A phenylalanine on a loop marks one edge of an otherwise largely helical site on the target, a corrinoid adenosyltransferase from Bacillota. The binder is a 64-residue helical miniprotein that meets this site with its first and third helices.

Target sequence: MGVMTKTGDHGTTGVSGKRVEKDSLIIETLGVLDELQSSIILVQSENQLDRSTWESLTFDLVRFCSLLAGFEVKDFDALKRIEYLEGEIARCQDVFKGFVYPFDDVRNARLHWLRAIVRRAERQVVRLGKTQELPVGLSVYLNRLSDYVFTRMEFPMK

Starting binder: SDDFALDFAEDIFEQFKERFPDVDPEEVEEVAELMQEAQKNNDKDYAYNFLKPLFKVVYDFISR

Computed backbone of the complex, before any changes:
């Protein structure tokens, strides 16, 4: 009969020094952004939308997470990424007029779900921003990302 | 690209080691092995295999 020994178990939070509620809020925010990255991967893998574009979105989020965690990030211009999203949104303005709830379209339903995940991440980031300085462009990026995701839906023309 | 993801992952790992020089090698061993595998395969999918575990370790250290 074997006994499982949990030496060095990292599944339990060990408090080294003092408990900091502020750190718990940043951990929650990083978790939400990680969930968003996973959600982007899921939607891309299920629907084969545009691998290079959707991958670049996940790496934008990785860079923002790195900045939030206190790392330096080279060669990342968040404002240019926001401009990219704004350009794509502008090119697809007609999609905002034709929205139909996607009860019979799993692809659009996933994009609608993903948009909700982005919007929840934006709310969490705004909460964090009340207690600490945010990476430049993070909240605006998430705001634009939710609209960008919406523009990837496809609705019947007639 | 593949090169960007690996370069980024290496840079973050080096910064992590500088920021937490006293970290127990066993706590980072899995992450280090994933980094070595990503370098060996030079493939962005393997870089993803490194970044998620690294951020999990970083999250744990931030919460201390």
């Amino acid at each position: 009969m074997g006994v499982m020994t949990k030496t060095g178990d990292h599944g339990t939070t060990g408090v080294s020094g003092k408990r900091v509620e502020k750190d718990s809020l940043i951990i929650e925010t990083l978790g939400v952004l990680d969930e968003l990255q996973s959600s982007i991967i899921l939607v891309q893998s299920e629907n084969q939308l545009d691998r290079s574009t959707w991958e670049s979105l996940t790496f934008d989020l990785v860079r923002f997470c790195s900045l939030l965690a206190g790392f330096e990030v080279k060669d990342f211009d968040a404002l240019k990424r926001i401009e990219y999203l704004e350009g794509e949104i502008a090119r697809c303005q007609d999609v905002f007029k034709g929205f139909v709830y996607p009860f019979d379209d799993v692809r659009n339903a996933r994009l609608h779900w993903l948009r909700a995940i982005v919007r929840r991440a934006e709310r969490q980031v705004v909460r964090l921003g009340k207690t600490q300085e945010l990476p430049v462009g993070l909240s605006v990026y998430l705001n634009r990302l939710s609209d960008y995701v919406f523009t990837r839906m496809e609705f019947p023309m007639k | 690209s593949d090169d960007f993801a690996l370069d980024f992952a290496e840079d973050i790992f080096e910064q992590f080691k500088e920021r937490f020089p006293d970290v127990d090698p066993e706590e980072v061993e899995e992450v280090a092995e994933l980094m070595q595998e990503a370098q060996k395969n030079n493939d962005k999918d393997y870089a993803y295999n490194f970044l998620k575990p690294l951020f999990k370790v970083v999250y744990d250290f931030i919460s201390r």

All structures and outcomes here come from computation, not from an assay. Each variant is compared with its parent, the best design up to that point, and every change is to the binder.

## Variant 1: Tyr48Phe and Leu51Phe

In helix 3, Tyr48 hydrogen-bonds to target Thr58 and rests on target Phe59, while Leu51 grazes target Phe59 and Val62. The predicted affinity is improved, and this variant becomes the parent. Phe48 gives up the hydrogen bond and lies against target Glu55 and Phe59, and Phe51 sits on target Val62. Fuller nonpolar cover of this patch probably helps, though neither change is tested alone.

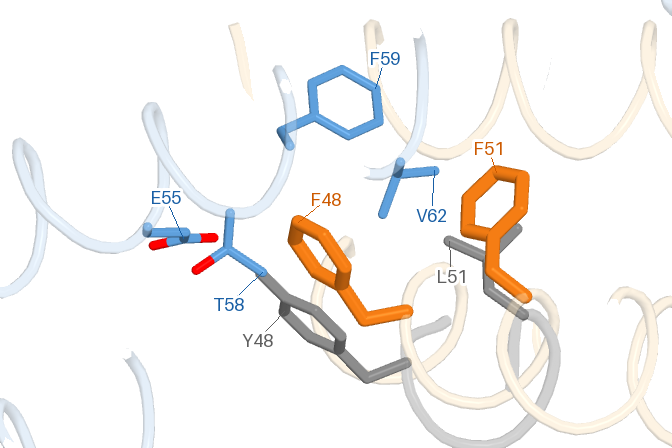
Tyr48Phe and Leu51Phe by target Thr58, Phe59 and Val62, with old side chains gray, new ones orange and target residues blue. Here and below, any dashes link polar atoms that lie close in one sampled model; the discussion ignores those that don't recur across predictions.

## Variant 2: Asp11Met and Gln15Glu

In helix 1, Asp11 brushes target Glu72 and Lys74. Gln15 lies against target Phe71 and Glu72 and hydrogen-bonds to the Glu72 backbone. Following these changes, the modelled complex is far less stable, and the parent stays. No reliable binding mode emerges. Glutamate lacks glutamine's hydrogen-bond donor and brings negative charge toward target Glu72, a plausible cause, although Met11 may contribute.

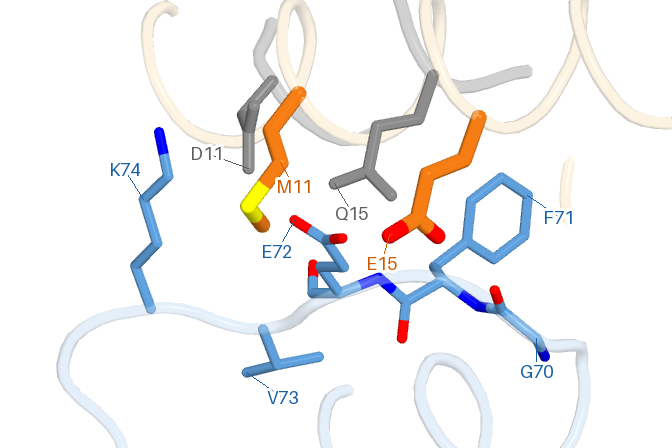
Gln15Glu and Asp11Met, laid onto the parent's pose, near target Phe71, Glu72 and Lys74.

## Variant 3: Phe4Ile, Asp11Glu and Ile12Ser

Phe4 covers target Phe59 and Arg63, Asp11 skims target Glu72 and Lys74, and Ile12 leans on target Phe71. This variant should bind far less tightly than the parent and is dropped. Its placement on the target is uncertain. A small polar serine could leave target Phe71 poorly covered, but the changes cannot be separated.

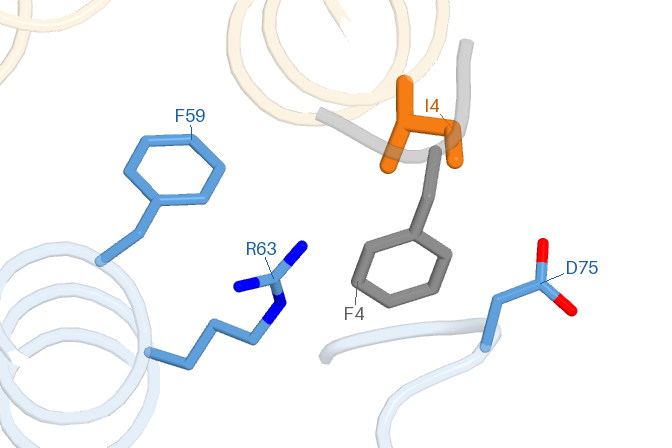
Phe4Ile beside target Phe59 and Arg63.

## Variant 4: Phe8Ile

Phe8, in helix 1, spans target Phe59, Arg63 and Val73. In predicted binding, the advantage goes to the parent, which is kept. Ile8 only grazes target Phe59 and Arg63 and no longer reaches Val73. The shorter, branched side chain seems unable to bridge the target's helix and loop as the ring does.

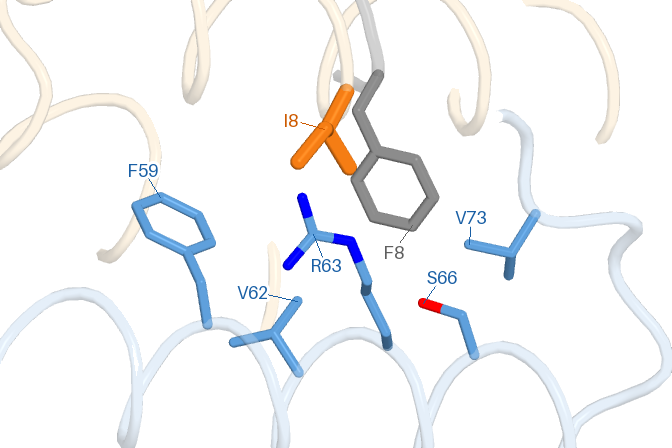
Phe8Ile among target Phe59, Arg63 and Val73.

## Variant 5: Ile12Leu

Ile12 rests against target Phe71. The modelled interaction gains strength over the parent's, and Leu12 is carried forward. It touches target Ser66 as well as Phe71, and binder Leu54 now also meets that ring. Leucine branches farther from the backbone and suits a helix better, either of which could improve the fit.

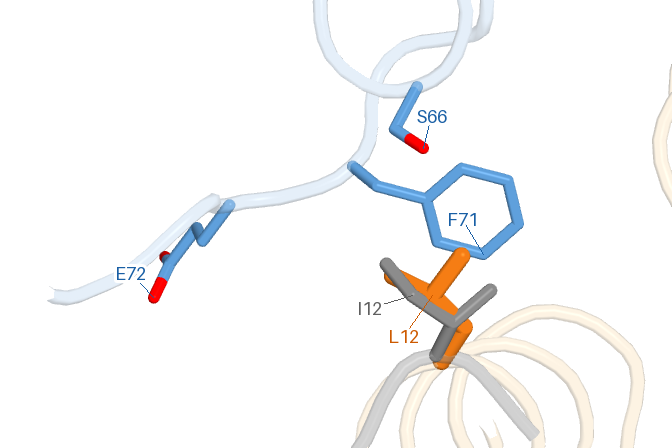
Ile12Leu next to target Ser66 and Phe71.

## Variant 6: Ala5Ile, Lys44Thr and Tyr59Arg

Ala5 just reaches target Phe59. Lys44 forms a salt bridge with target Glu55 but sits near the like charge of target Arg51. Tyr59 lies over target Ile26, Ile27 and Leu30. Computed affinity improves, making this the new parent.

Ile5 settles onto target Phe59, Thr44 brushes target Glu55, and Arg59 retains the contact with target Leu30. Elsewhere, binder Arg19 pairs with target Glu72 and binder Phe20 meets target Phe71. Added hydrophobic contact and relief of repulsion are both possible reasons.

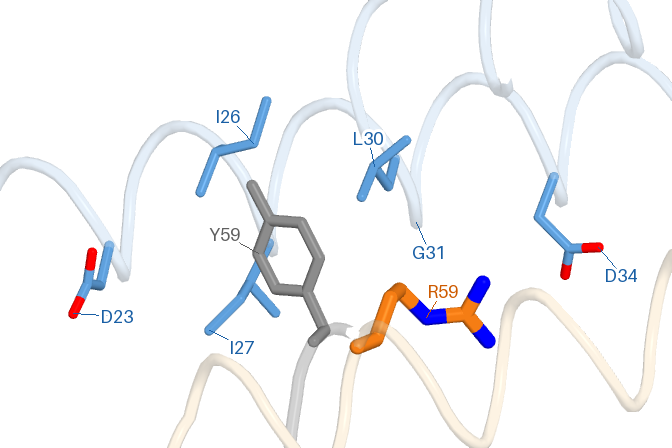
Tyr59Arg near target Ile26, Ile27, Leu30 and Asp34.

## Variant 7: Phe51Met, Lys52Gly and Ile62Trp

Phe51 contacts target Phe59 and Val62. Lys52 makes a salt bridge with target Asp34 and hydrogen bonds to its backbone and to target Ser38. Ile62 touches target Asp23 and Ile27. With these changes, the complex is predicted to be much less stable, so the parent stands.

Trp62 hydrogen-bonds to target Asp23 and spreads across the nearby nonpolar residues, but Met51 keeps only target Val62 and Gly52 loses its hold entirely. The missing lysine and a helix-weakening glycine may outweigh anything the tryptophan adds.

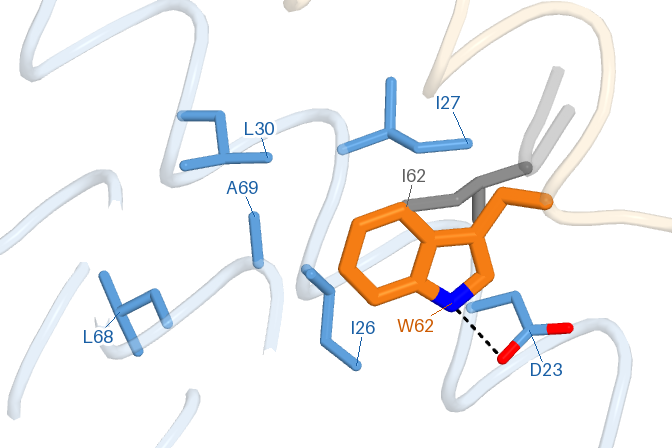
Ile62Trp among target Asp23, Ile26, Ile27, Leu30 and Ala69.

## Variant 8: Phe4Val and Ala47Leu

Phe4 sits on target Phe59, while Ala47, in helix 3, makes no lasting contact with the target. The variant is expected to bind more tightly than the parent and replaces it. Val4 only skims target Phe59, and Leu47 remains off the interface. Binder Phe48 shifts from target Glu55 toward Val62. The new residues' contacts do not explain the gain, which might come from packing within the binder.

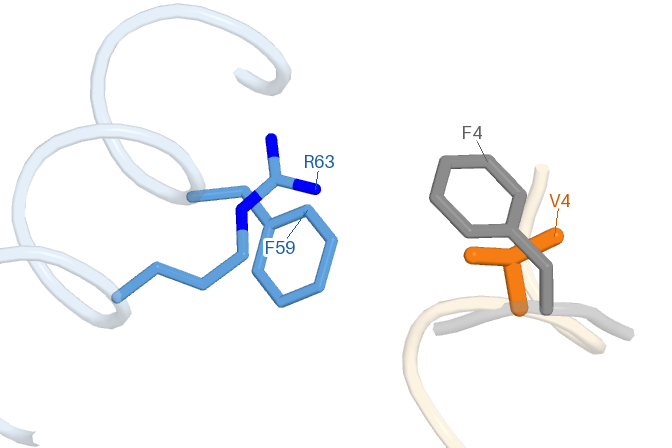
Phe4Val beside target Phe59 and Arg63.

## Variant 9: Gln15Arg and Ile62Thr

Gln15 holds the target loop at Phe71 and Glu72, and Ile62 touches target Met4 and Ile27. Predicted binding favors the parent by a wide margin, and both changes are discarded. The variant has no dependable docked position. Arginine may fit the loop backbone poorly despite a charge complementary to target Glu72, or threonine may offer too little nonpolar surface.

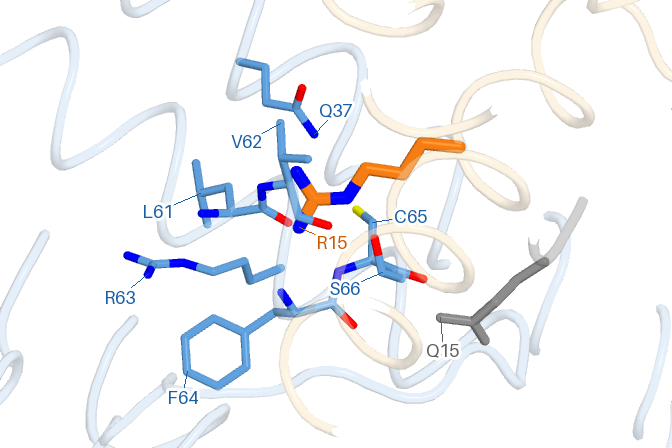
Gln15Arg, laid onto the parent's pose, with target Gln37, Val62, Arg63 and Ser66.

## Variant 10: Phe48Arg and Arg59Leu

Phe48 covers target Thr58, Phe59 and Val62. Arg59 lies along target Leu30 and forms a salt bridge with target Asp34. The computed interaction loses strength against the parent, which remains in place.

Arg48 hydrogen-bonds to target Gln37 and Thr58 but leaves Phe59 and Val62. Leu59 contacts target Ile26, Ile27 and Leu30 and gives up the salt bridge. Binder Phe16 and Arg19 also lose contacts with the target loop. Each swap plausibly trades away a better-matched interaction.

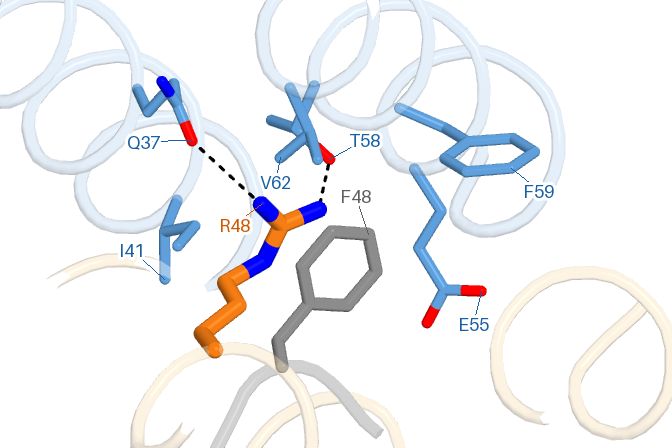
Phe48Arg near target Gln37, Thr58, Phe59 and Val62.

## Variant 11: Gln15Asn and Thr44Trp

Gln15 contacts target Phe71 and the Glu72 backbone, and Thr44 hydrogen-bonds to target Glu55. Predicted affinity is severely compromised, and the parent is retained. The binder's position is left unresolved. Asparagine may be too short to reach the backbone, or tryptophan too bulky beside target Glu55. Each replacement of Gln15 has accompanied a large loss, though always with a second change.

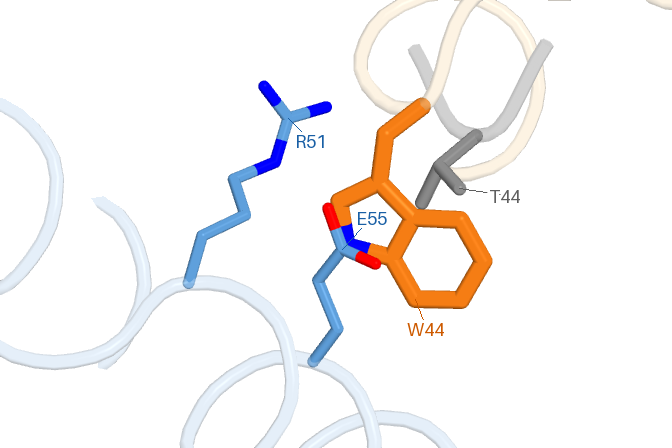
Thr44Trp, laid onto the parent's pose, near target Arg51 and Glu55.

## Variant 12: Val4Glu

Val4 lightly touches target Phe59. Following Val4Glu, the modelled complex is about equally stable, and the parent keeps its valine. Glu4 lies against target Phe59 and forms a salt bridge with target Arg63. At this edge of the interface, the ion pair probably does little more than repay the cost of displacing water.

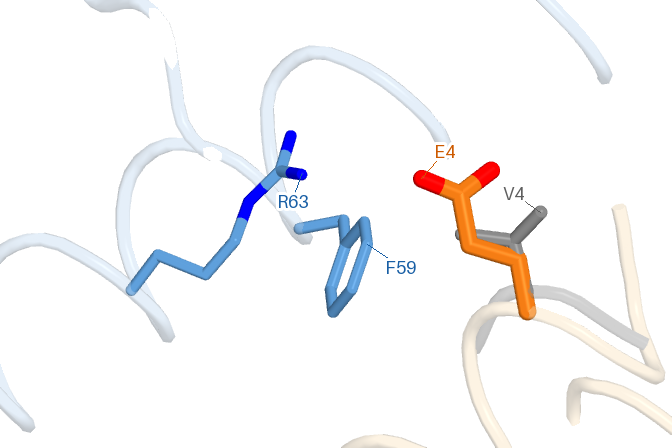
Val4Glu beside target Phe59 and Arg63.

## Variant 13: Glu33Ala and Pro53Lys

Neither Glu33, in helix 2, nor Pro53, in helix 3, has a persistent target contact. This variant should bind more tightly than the parent, and it takes over. The new residues also stay clear of the target, while binder Phe8, Leu12 and Thr44 gain contacts with target Val62, Ser66 and Phe59, respectively, and some others lapse. The effect looks indirect: removing proline may regularize helix 3, though alanine or the shift in charge could also matter.

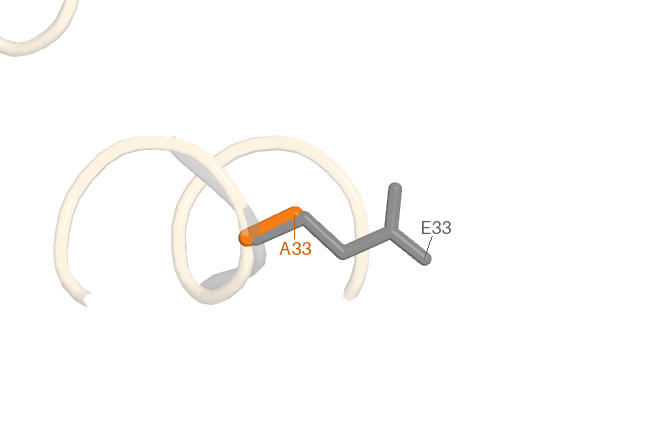
Glu33Ala, with no target residue close enough to be drawn.

## Variant 14: Val4Glu

In the new parent, Val4 brushes target Arg63. The comparison in predicted binding is roughly a tie, so the parent is unchanged. This time Glu4 makes no lasting target contact, which suggests that its earlier salt bridge is dispensable.

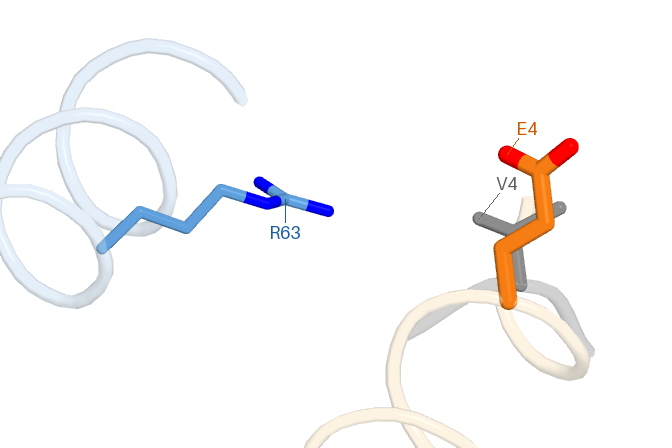
Val4Glu near target Arg63.

## Variant 15: Asp22Gly

Asp22 lies in the loop after helix 1 and does not engage the target. The modelled interaction keeps about the strength of the parent's, and the change is not adopted. Gly22 is also out of contact, and the loop appears to tolerate the lost charge and added flexibility.

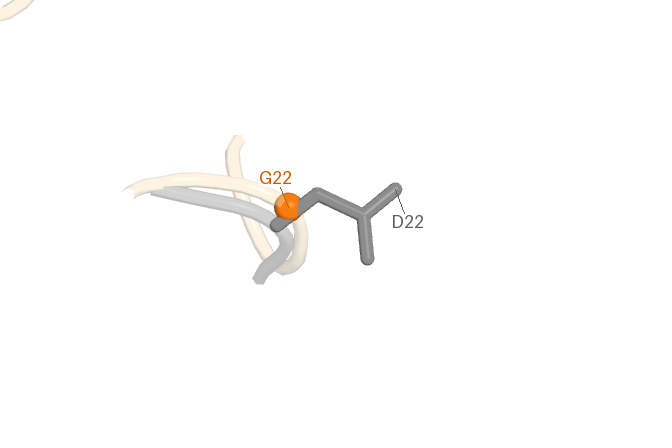
Asp22Gly, with no target residue near enough to show.

## Variant 16: Val4Glu and Phe20Tyr

Val4 grazes target Arg63, and Phe20, in the loop after helix 1, rests on target Phe71. Predicted affinity is essentially unaltered, and the parent stays. Glu4 again finds no regular partner. Tyr20 preserves the ring contact and adds a hydrogen bond to the backbone of target Ala69, while binder Asp45 comes near the like charge of target Glu55. The new bond may be offset, or simply worth little.

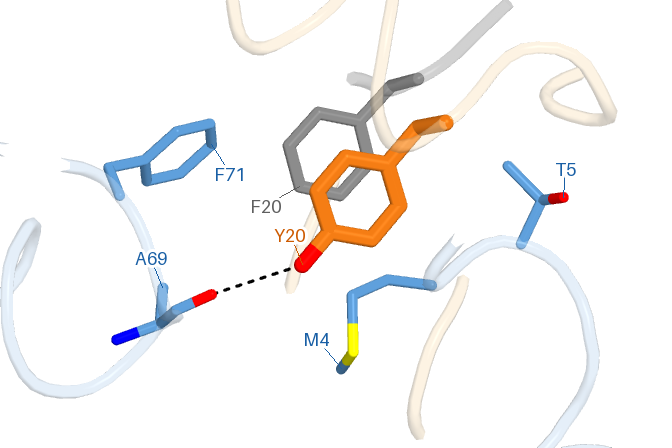
Phe20Tyr by target Ala69 and Phe71.

## What the target wants

The best design is variant 13, predicted to bind far better than the start, with a confidently modelled interface. It carries Phe4Val, Ala5Ile, Ile12Leu, Glu33Ala, Lys44Thr, Ala47Leu, Tyr48Phe, Leu51Phe, Pro53Lys and Tyr59Arg.

Final binder: SDDVILDFAEDLFEQFKERFPDVDPEEVEEVAALMQEAQKNNDTDYLFNFFKKLFKVVRDFISR

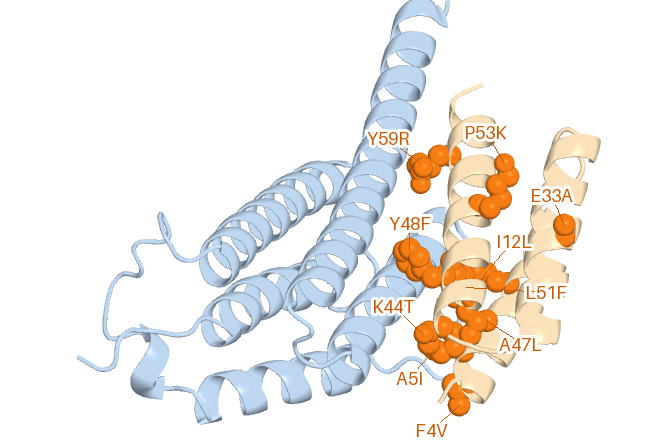
The final complex, with the target pale blue, the binder pale orange and side chains that differ from the start as orange spheres.

The predictions favor nonpolar cover of two regions. Target Phe71 is enclosed by binder Leu12, Phe16, Phe20 and Val58, while the target helix bearing Phe59, Val62 and Ser66 takes binder Ile5 and the rings of Phe8, Phe48, Phe51 and Phe55. The clearest evidence, from single changes, is for phenylalanine over isoleucine at binder position 8 and leucine over isoleucine at 12.

Around these regions, the favored designs keep well-matched polar residues: binder Gln15 at the backbone of target Glu72, Arg19 at its side chain, Thr44 by target Glu55, and Lys52 and Arg59 near target Asp34. Binder Ile62 supplies a nonpolar partner for target Ile27.

The predictions argue against shrinking binder Phe8 and, less directly because other changes came along, against replacing Gln15 or Lys52, making position 12 small and polar, or putting a charge at 48. Extra polar bonds from binder positions 4 and 20 bring no computed benefit, whereas changes to the binder's helices away from the interface can.